# Designing a minibinder for a carboxypeptidase regulatory-like domain

Target sequence: MLAVGCGPKRDPNLPPTAPASGQVMYNGKPIDHGAVTLHPVGEGNPAVGALDENGKFTLSTYSRGDGAVLGPHKVTIDIPPPLDGIAAGEVLRVPRAYTDPATSPLSVEITADGRNDLQLVVEDP

Starting binder, 81 residues: LKSKYYGYDIDFNINRAFIGIYRLVYENEVPESEKEDVRELLRYLLEELEEELKKDDVPEADRRWYRFQYRETKKYLKALQ

Predicted structure:
Amino acid sequence: MLAVGCGPKRDPNLPPTAPASGQVMYNGKPIDHGAVTLHPVGEGNPAVGALDENGKFTLSTYSRGDGAVLGPHKVTIDIPPPLDGIAAGEVLRVPRAYTDPATSPLSVEITADGRNDLQLVVEDP
Amino acid sequence: LKSKYYGYDIDFNINRAFIGIYRLVYENEVPESEKEDVRELLRYLLEELEEELKKDDVPEADRRWYRFQYRETKKYLKALQ
């Protein structure tokens, strides 16, 4: 039994994760609030990261900063306006396709080397 | 309740719970038969957000995002009266 150092982070039956971060650009500008979600194609929990003022994010799955499960993911982006903004007629800040893993054109691969720097670009249809 | 509003049981990520509720509110009206379940989820989310906002090790982007979520979740809960 390996009881020292690099053992499993949690329950050894949980799919392993690797560190992952990135940036989201839309119309040549960073998206400066909201969240990015990585939905695994295989087994595992989704990873989520909040967007900072420069559109950068760091992903967390089981604990803060632990990244995303290995393998392919579909990526969704959500930038909800405030509720009172919705009542005043504000619209979604990204095209709707990017808010649903079934329709999102964004796919990424998370690799075990931990060099997962995800440069995401949102485009209008 | 779990998969309709969040995708996972209460064993969930705060961000995913909030985004699921936001999508429901933005895209659809919450049916009357589901309002109490949604109110319970919103109350749970507020508790989780309060706990996260007390932590010293939360990155500023996450803290900014959690504050937004907290404010909006309170508004959603009031709107479901």

The target was a carboxypeptidase regulatory-like domain-containing protein from Planctomycetia, possibly a single domain of it. All structures and binding effects described here were computed, not measured.

The site combined a nonpolar strand surface (A35, V48, A50), a proline-rich loop (P80, P81, P82) and neighbouring hydrophobic residues (L83, I86, V91, L92). Charged target residues, including R64, D78 and R96, lay among them. The binder approached mainly with helices 1 and 3. Each variant was made from and compared with the parent, meaning the best design up to that point.

## 1. Y26W/A61R/D62M/E72L

This variant's predicted grip on the target was far looser than before. It could not be placed reliably, so only the parent's contacts offered clues. Binder Y26, on helix 1, had rested against target I86, V91 and L92 and hydrogen-bonded to the L92 backbone. On helix 3, A61 had touched target D52, D62 had paired with target R64, and E72 had bonded to the target's L83 backbone. Lost polar partners or added bulk could have been responsible.

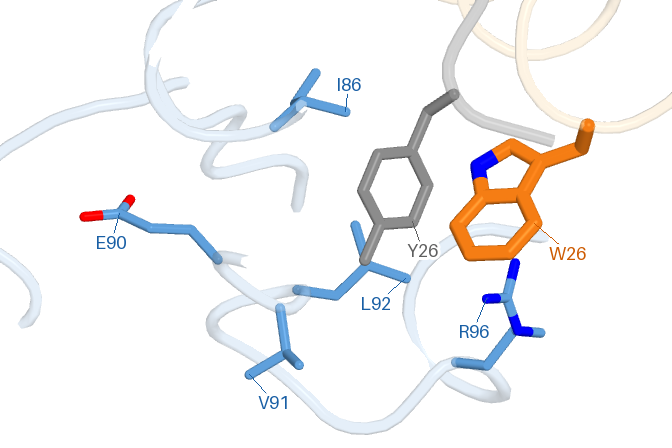
Y26W overlaid on the parent's pose near target I86, V91 and L92, with the old side chain gray, the new one orange and target residues blue. Dashes in these pictures mark polar contacts in a single prediction; a bond that most other predictions lack is treated as absent in the text.

## 2. F12Q/N15S/K55D/V58A

This variant was predicted to engage the target far more strongly than the parent did, and it became the new parent. On helix 1, Q12 hydrogen-bonded to target N45 where phenylalanine had made no steady contact, while S15 kept the contact with target V48. In the loop before helix 3, D55 formed a new salt bridge with target R64, and A58 settled against that arginine, which valine had only grazed. Binder N13 and R16 also gained contacts with target P46 and T37, respectively. Replacing a positive charge with a negative one beside an arginine made chemical sense, but no substitution could be credited alone.

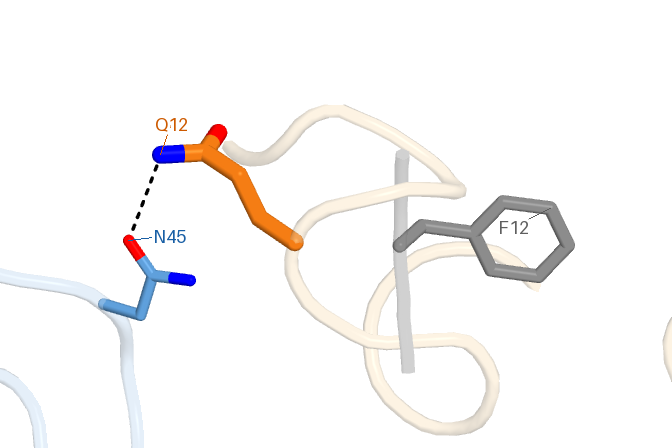
F12Q beside target N45.

## 3. A58T

The complex bearing A58T was predicted to be far looser than the parent's. Alanine had nestled against target R64, whereas threonine hardly reached it, and binder Q12 and N13 lost contacts with target N45 and P46. Threonine branches close to the backbone, as the original valine did, suggesting that this loop position suited a small, unbranched residue.

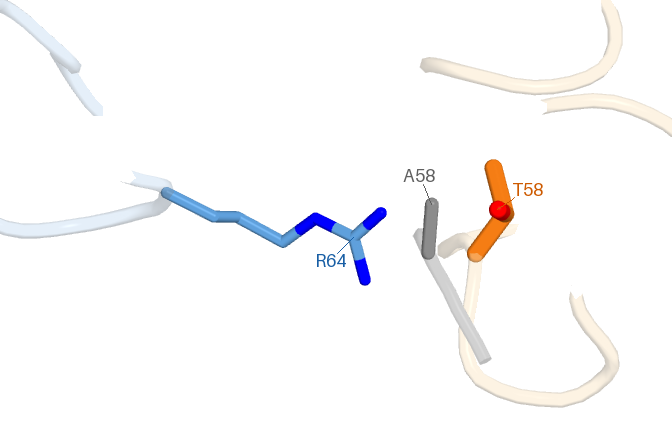
A58T beside target R64.

## 4. S15M/R23Y/E27A/D62F

The modelled grip was far looser than before, with no dependable binding arrangement. Binder E27 and D62 had formed salt bridges with target R96 and R64, which alanine and phenylalanine cannot make. Binder R23 had bonded to the target's T99 backbone, and S15 had touched target V48. Removing R23's positive charge from near R96 might have helped, but any benefit was hidden.

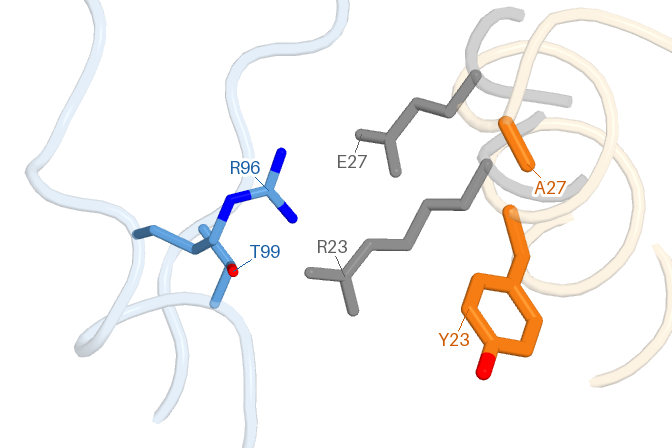
R23Y and E27A overlaid on the parent's pose near target R96 and T99.

## 5. F68Y

The F68Y variant was expected to engage the target far less strongly than the parent, and its position was uncertain. Binder F68, on helix 3, had lain against target P80 and P82. Aromatic faces pair well with proline rings, but tyrosine's added hydroxyl may have lacked room or a hydrogen-bonding partner.

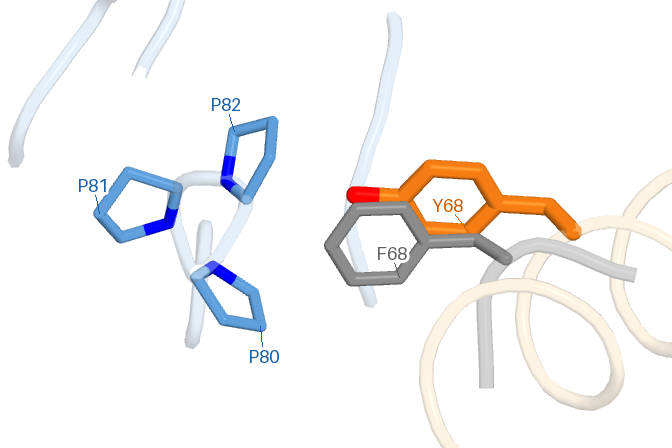
F68Y overlaid on the parent's pose near target P80, P81 and P82.

## 6. Q12F/V25F/A58V/K75L

The complex was likely far looser than the parent's, and no trustworthy pose emerged. Two substitutions restored starting residues, giving up the side chains that had met target N45 and R64. K75L removed a helix 3 charge paired with target D84, while V25F enlarged a residue with no steady target contact. Their effects could not be separated.

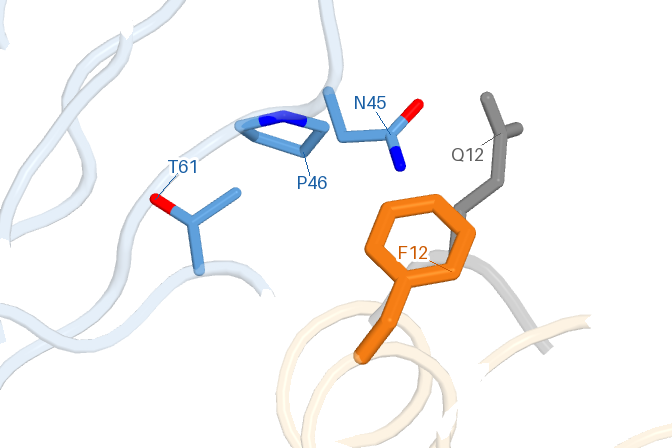
Q12F near target N45, P46 and T61.

## 7. N28E

The computed grip of N28E was far looser than before. Neither residue at this binder loop position contacted the target steadily, yet binder K75 and Y76 slipped off target L83, and Q12 no longer rested on N45. The local contacts did not explain these distant losses.

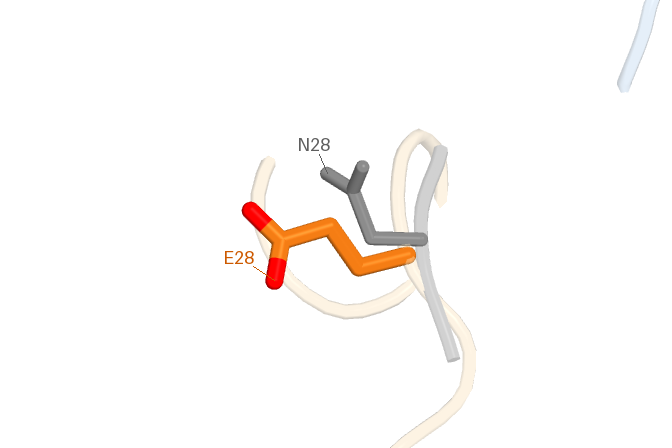
N28E, with no target residue close enough to draw.

## 8. F68M

With F68M, the binder was predicted to engage far less strongly than the parent and lacked a reliable pose. Methionine kept the position hydrophobic but replaced a flat ring with a flexible chain. Together with F68Y, this suggested that target P80 and P82 favored phenylalanine's particular shape and nonpolar surface.

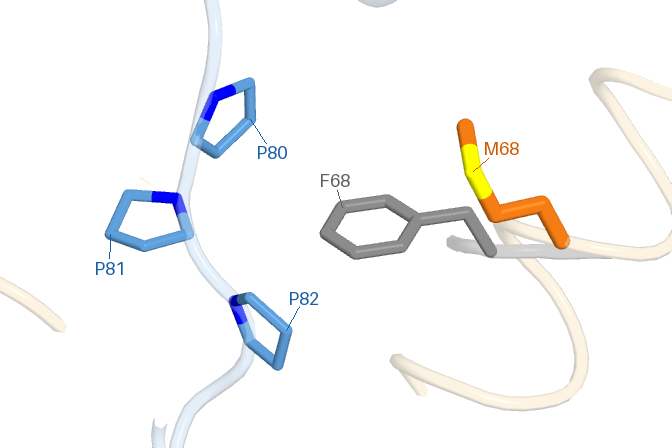
F68M overlaid on the parent's pose near target P80, P81 and P82.

## 9. S15F/R16E/W65V/K75R

The predicted complex was far looser than the parent's, with its geometry unresolved. Binder R16 had hydrogen-bonded to target T37 and paired with D78, so glutamate risked repulsion. W65V removed a large helix 3 ring from target G34, A35, A50 and P80. S15F added bulk beside target V48, and K75R reshaped the partner of target D84. Any of these could have contributed.

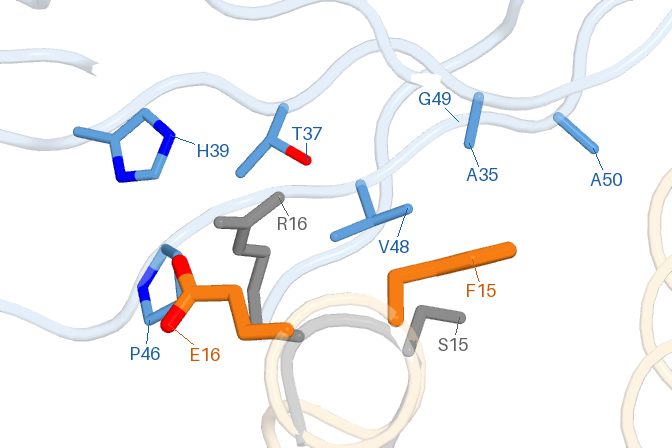
R16E and S15F overlaid on the parent's pose near target T37, H39, P46 and V48.

## 10. E27Q

The modelled grip of E27Q was looser than before. Glutamine has nearly glutamate's shape but no charge, and the salt bridge from helix 1 to target R96 dwindled to a marginal contact. Binder Y22 gained contact with target I86, while Q12 and N13 lost contacts with N45 and P46. The negative charge therefore appeared useful.

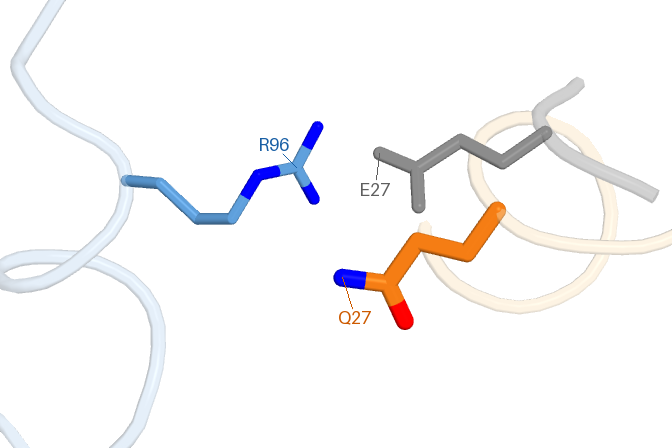
E27Q beside target R96.

## 11. F68E

The F68E variant was computed to engage far less strongly than the parent and could not be positioned with confidence. Target P80 and P82, which had met the phenylalanine ring, offered nothing to balance a carboxylate. This again pointed to a preference for a nonpolar ring.

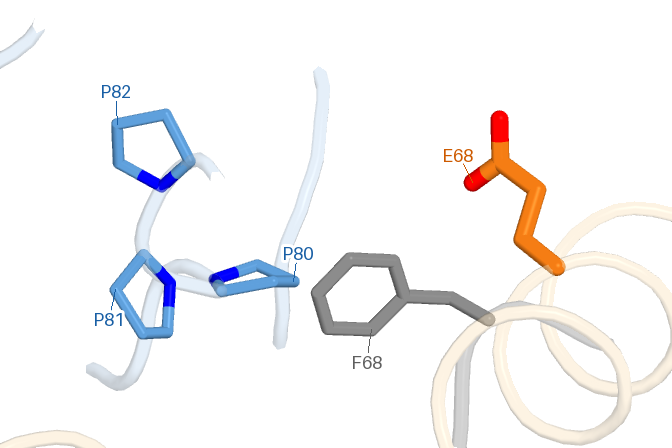
F68E near target P80, P81 and P82.

## 12. R16Q/Y22H/A61G/E72Y

This complex was likely far looser than the parent's, without a credible pose. R16Q removed the charge facing target D78, and Y22H put a smaller ring where helix 1 had met target P80 and P81. A61G removed the methyl group beside target D52 and may have destabilized helix 3. E72Y replaced the residue bonded to the target's L83 backbone. No single cause could be identified.

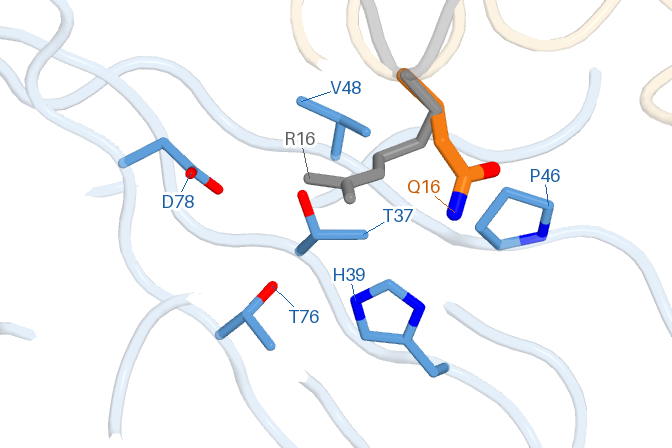
R16Q overlaid on the parent's pose near target T37, H39, V48 and D78.

## 13. E52R/A61H/D62Y/E72F

The predicted grip was far looser than before, and no arrangement was convincing. Binder E52, on helix 2, had no steady contact in the parent. The other substitutions put rings where helix 3 had met target D52, R64, P82 and L83. With two acids gone and another turned to arginine, the binder may have been less compatible with target R64, although crowding was also plausible.

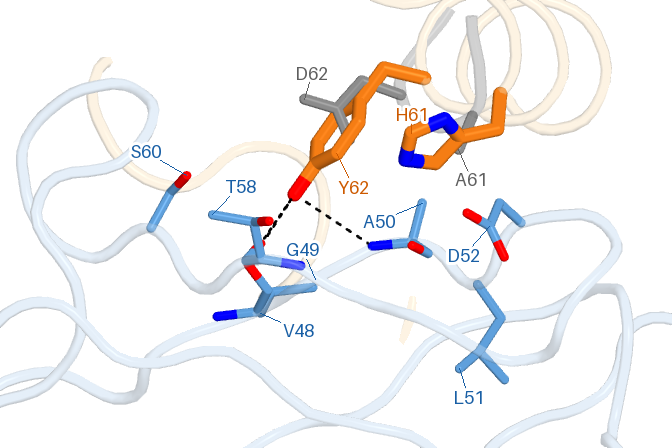
D62Y and A61H near target V48, A50, D52 and S60.

## 14. Q12T/Y22L/E27W/F68V

This variant was expected to engage far less strongly than the parent, and its placement was unreliable. Y22L and F68V stripped aromatic rings from the target's proline loop, E27W removed the charge facing target R96, and Q12T shortened the partner of target N45. The result agreed with the single substitutions at 27 and 68, but revealed little about 12 or 22.

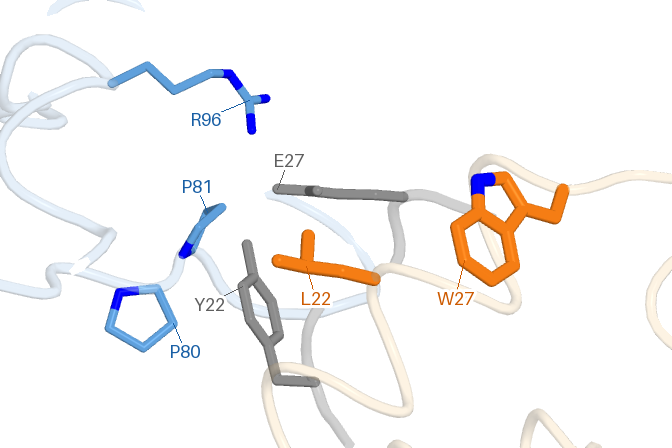
Y22L and E27W overlaid on the parent's pose near target P80, P81 and R96.

## 15. W65L

The complex bearing W65L was predicted to be far looser than the parent's, with no well-defined pose. Binder W65 had spanned target G34, A35, A50 and P80. Such small residues leave room for a broad ring, and leucine, like the valine tried earlier, was probably too small to cover them.

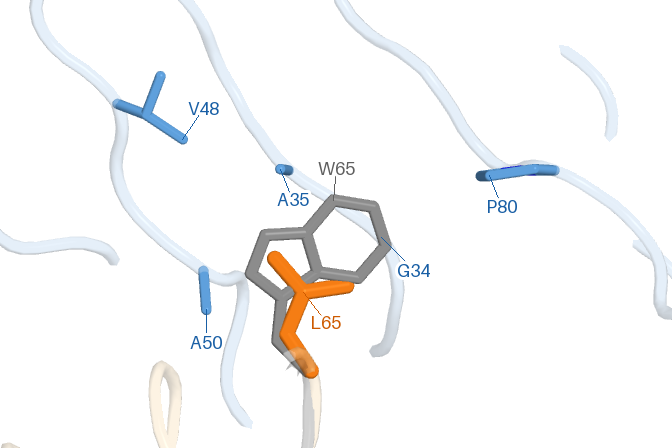
W65L overlaid on the parent's pose near target G34, A35, A50 and P80.

## 16. K75R

The computed grip of K75R was far looser than before, and the binder could not be placed securely. Lysine had lain against target L83 and formed a salt bridge with D84. Arginine kept the charge, so its broader tip may have fitted poorly, but the contacts did not explain so large an effect.

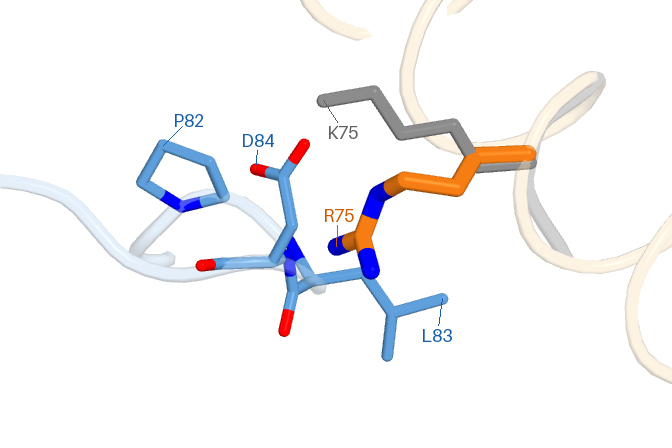
K75R overlaid on the parent's pose near target P82, L83 and D84.

## 17. T73I

The T73I variant was predicted to engage the target more strongly than the parent did, and it was carried forward. Neither residue at this helix 3 position touched the target steadily. Binder Y22 gained a hydrogen bond and close contact with target D78, while N13 left target P46 and R16 left T37. Isoleucine is more hydrophobic and suits helices better than threonine, so it may have acted by steadying the binder's own fold.

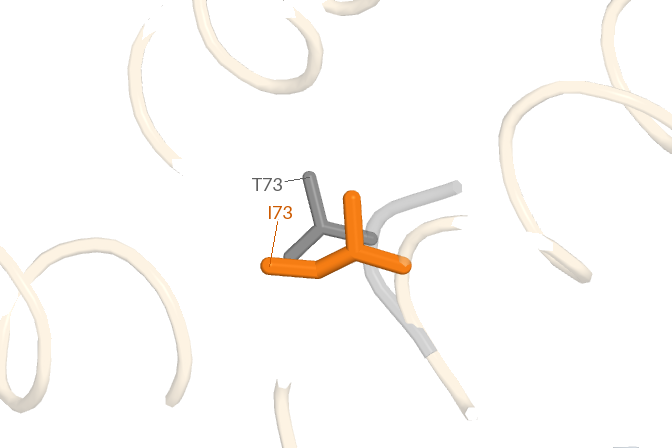
T73I, with no target residue near enough to show.

## 18. E29G

The complex bearing E29G was likely far looser than that of its T73I parent. This binder loop position made no steady target contact before or after. Binder E72 gained contact with target L83, but F18 left target P80 and Y22 lost its hold on D78. Glycine's flexibility may have let the neighbouring helix 1 shift.

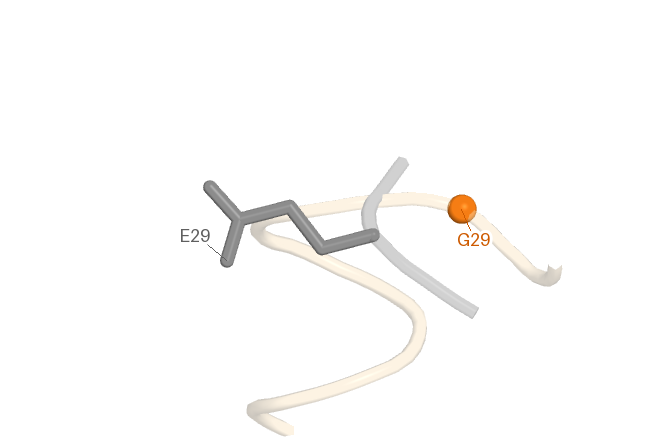
E29G, with no target residue within drawing range.

## What this target wants from a binder

The best design came from variant 17 and carried F12Q/N15S/K55D/V58A/T73I. It was predicted to bind far more strongly than the starting design, with a confidently modelled interface.

Final sequence: LKSKYYGYDIDQNISRAFIGIYRLVYENEVPESEKEDVRELLRYLLEELEEELKDDDAPEADRRWYRFQYREIKKYLKALQ

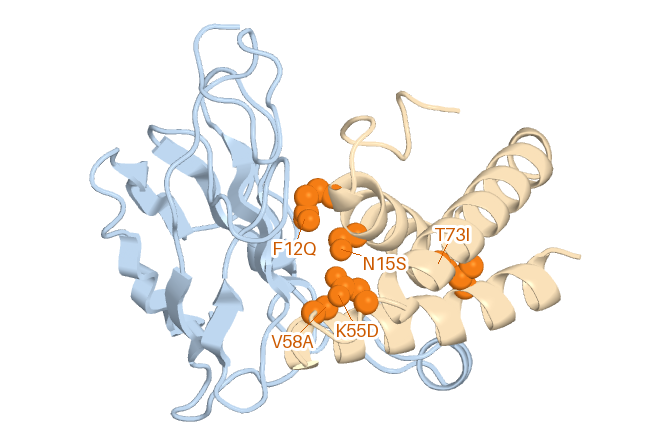
The whole final complex, with the target pale blue, the binder pale orange and side chains that differ from the start as orange spheres.

The predictions favored broad rings over the target's small residues and prolines: tryptophan at binder position 65 and phenylalanine at 68. Binder F18, Y22, Y26 and Y76 extended this aromatic surface across target P80, P81, L83, I86, V91 and L92, though none was tested alone.

Around that surface, they favored an acid at 27 facing target R96, small alanine at 58 near target R64, and lysine at 75 beside target L83. The final model also paired binder D55 with target R64 and binder R23 with target D78, while Q12 now rested against target S60. The separate contributions of these contacts remained unknown. Away from the interface, isoleucine was preferred to threonine at 73.

The predictions argued against shrinking W65, replacing F68, neutralizing E27, branching at 58 or exchanging K75 for arginine. They also disfavored N28E and E29G, so even loop residues with no steady target contact called for care.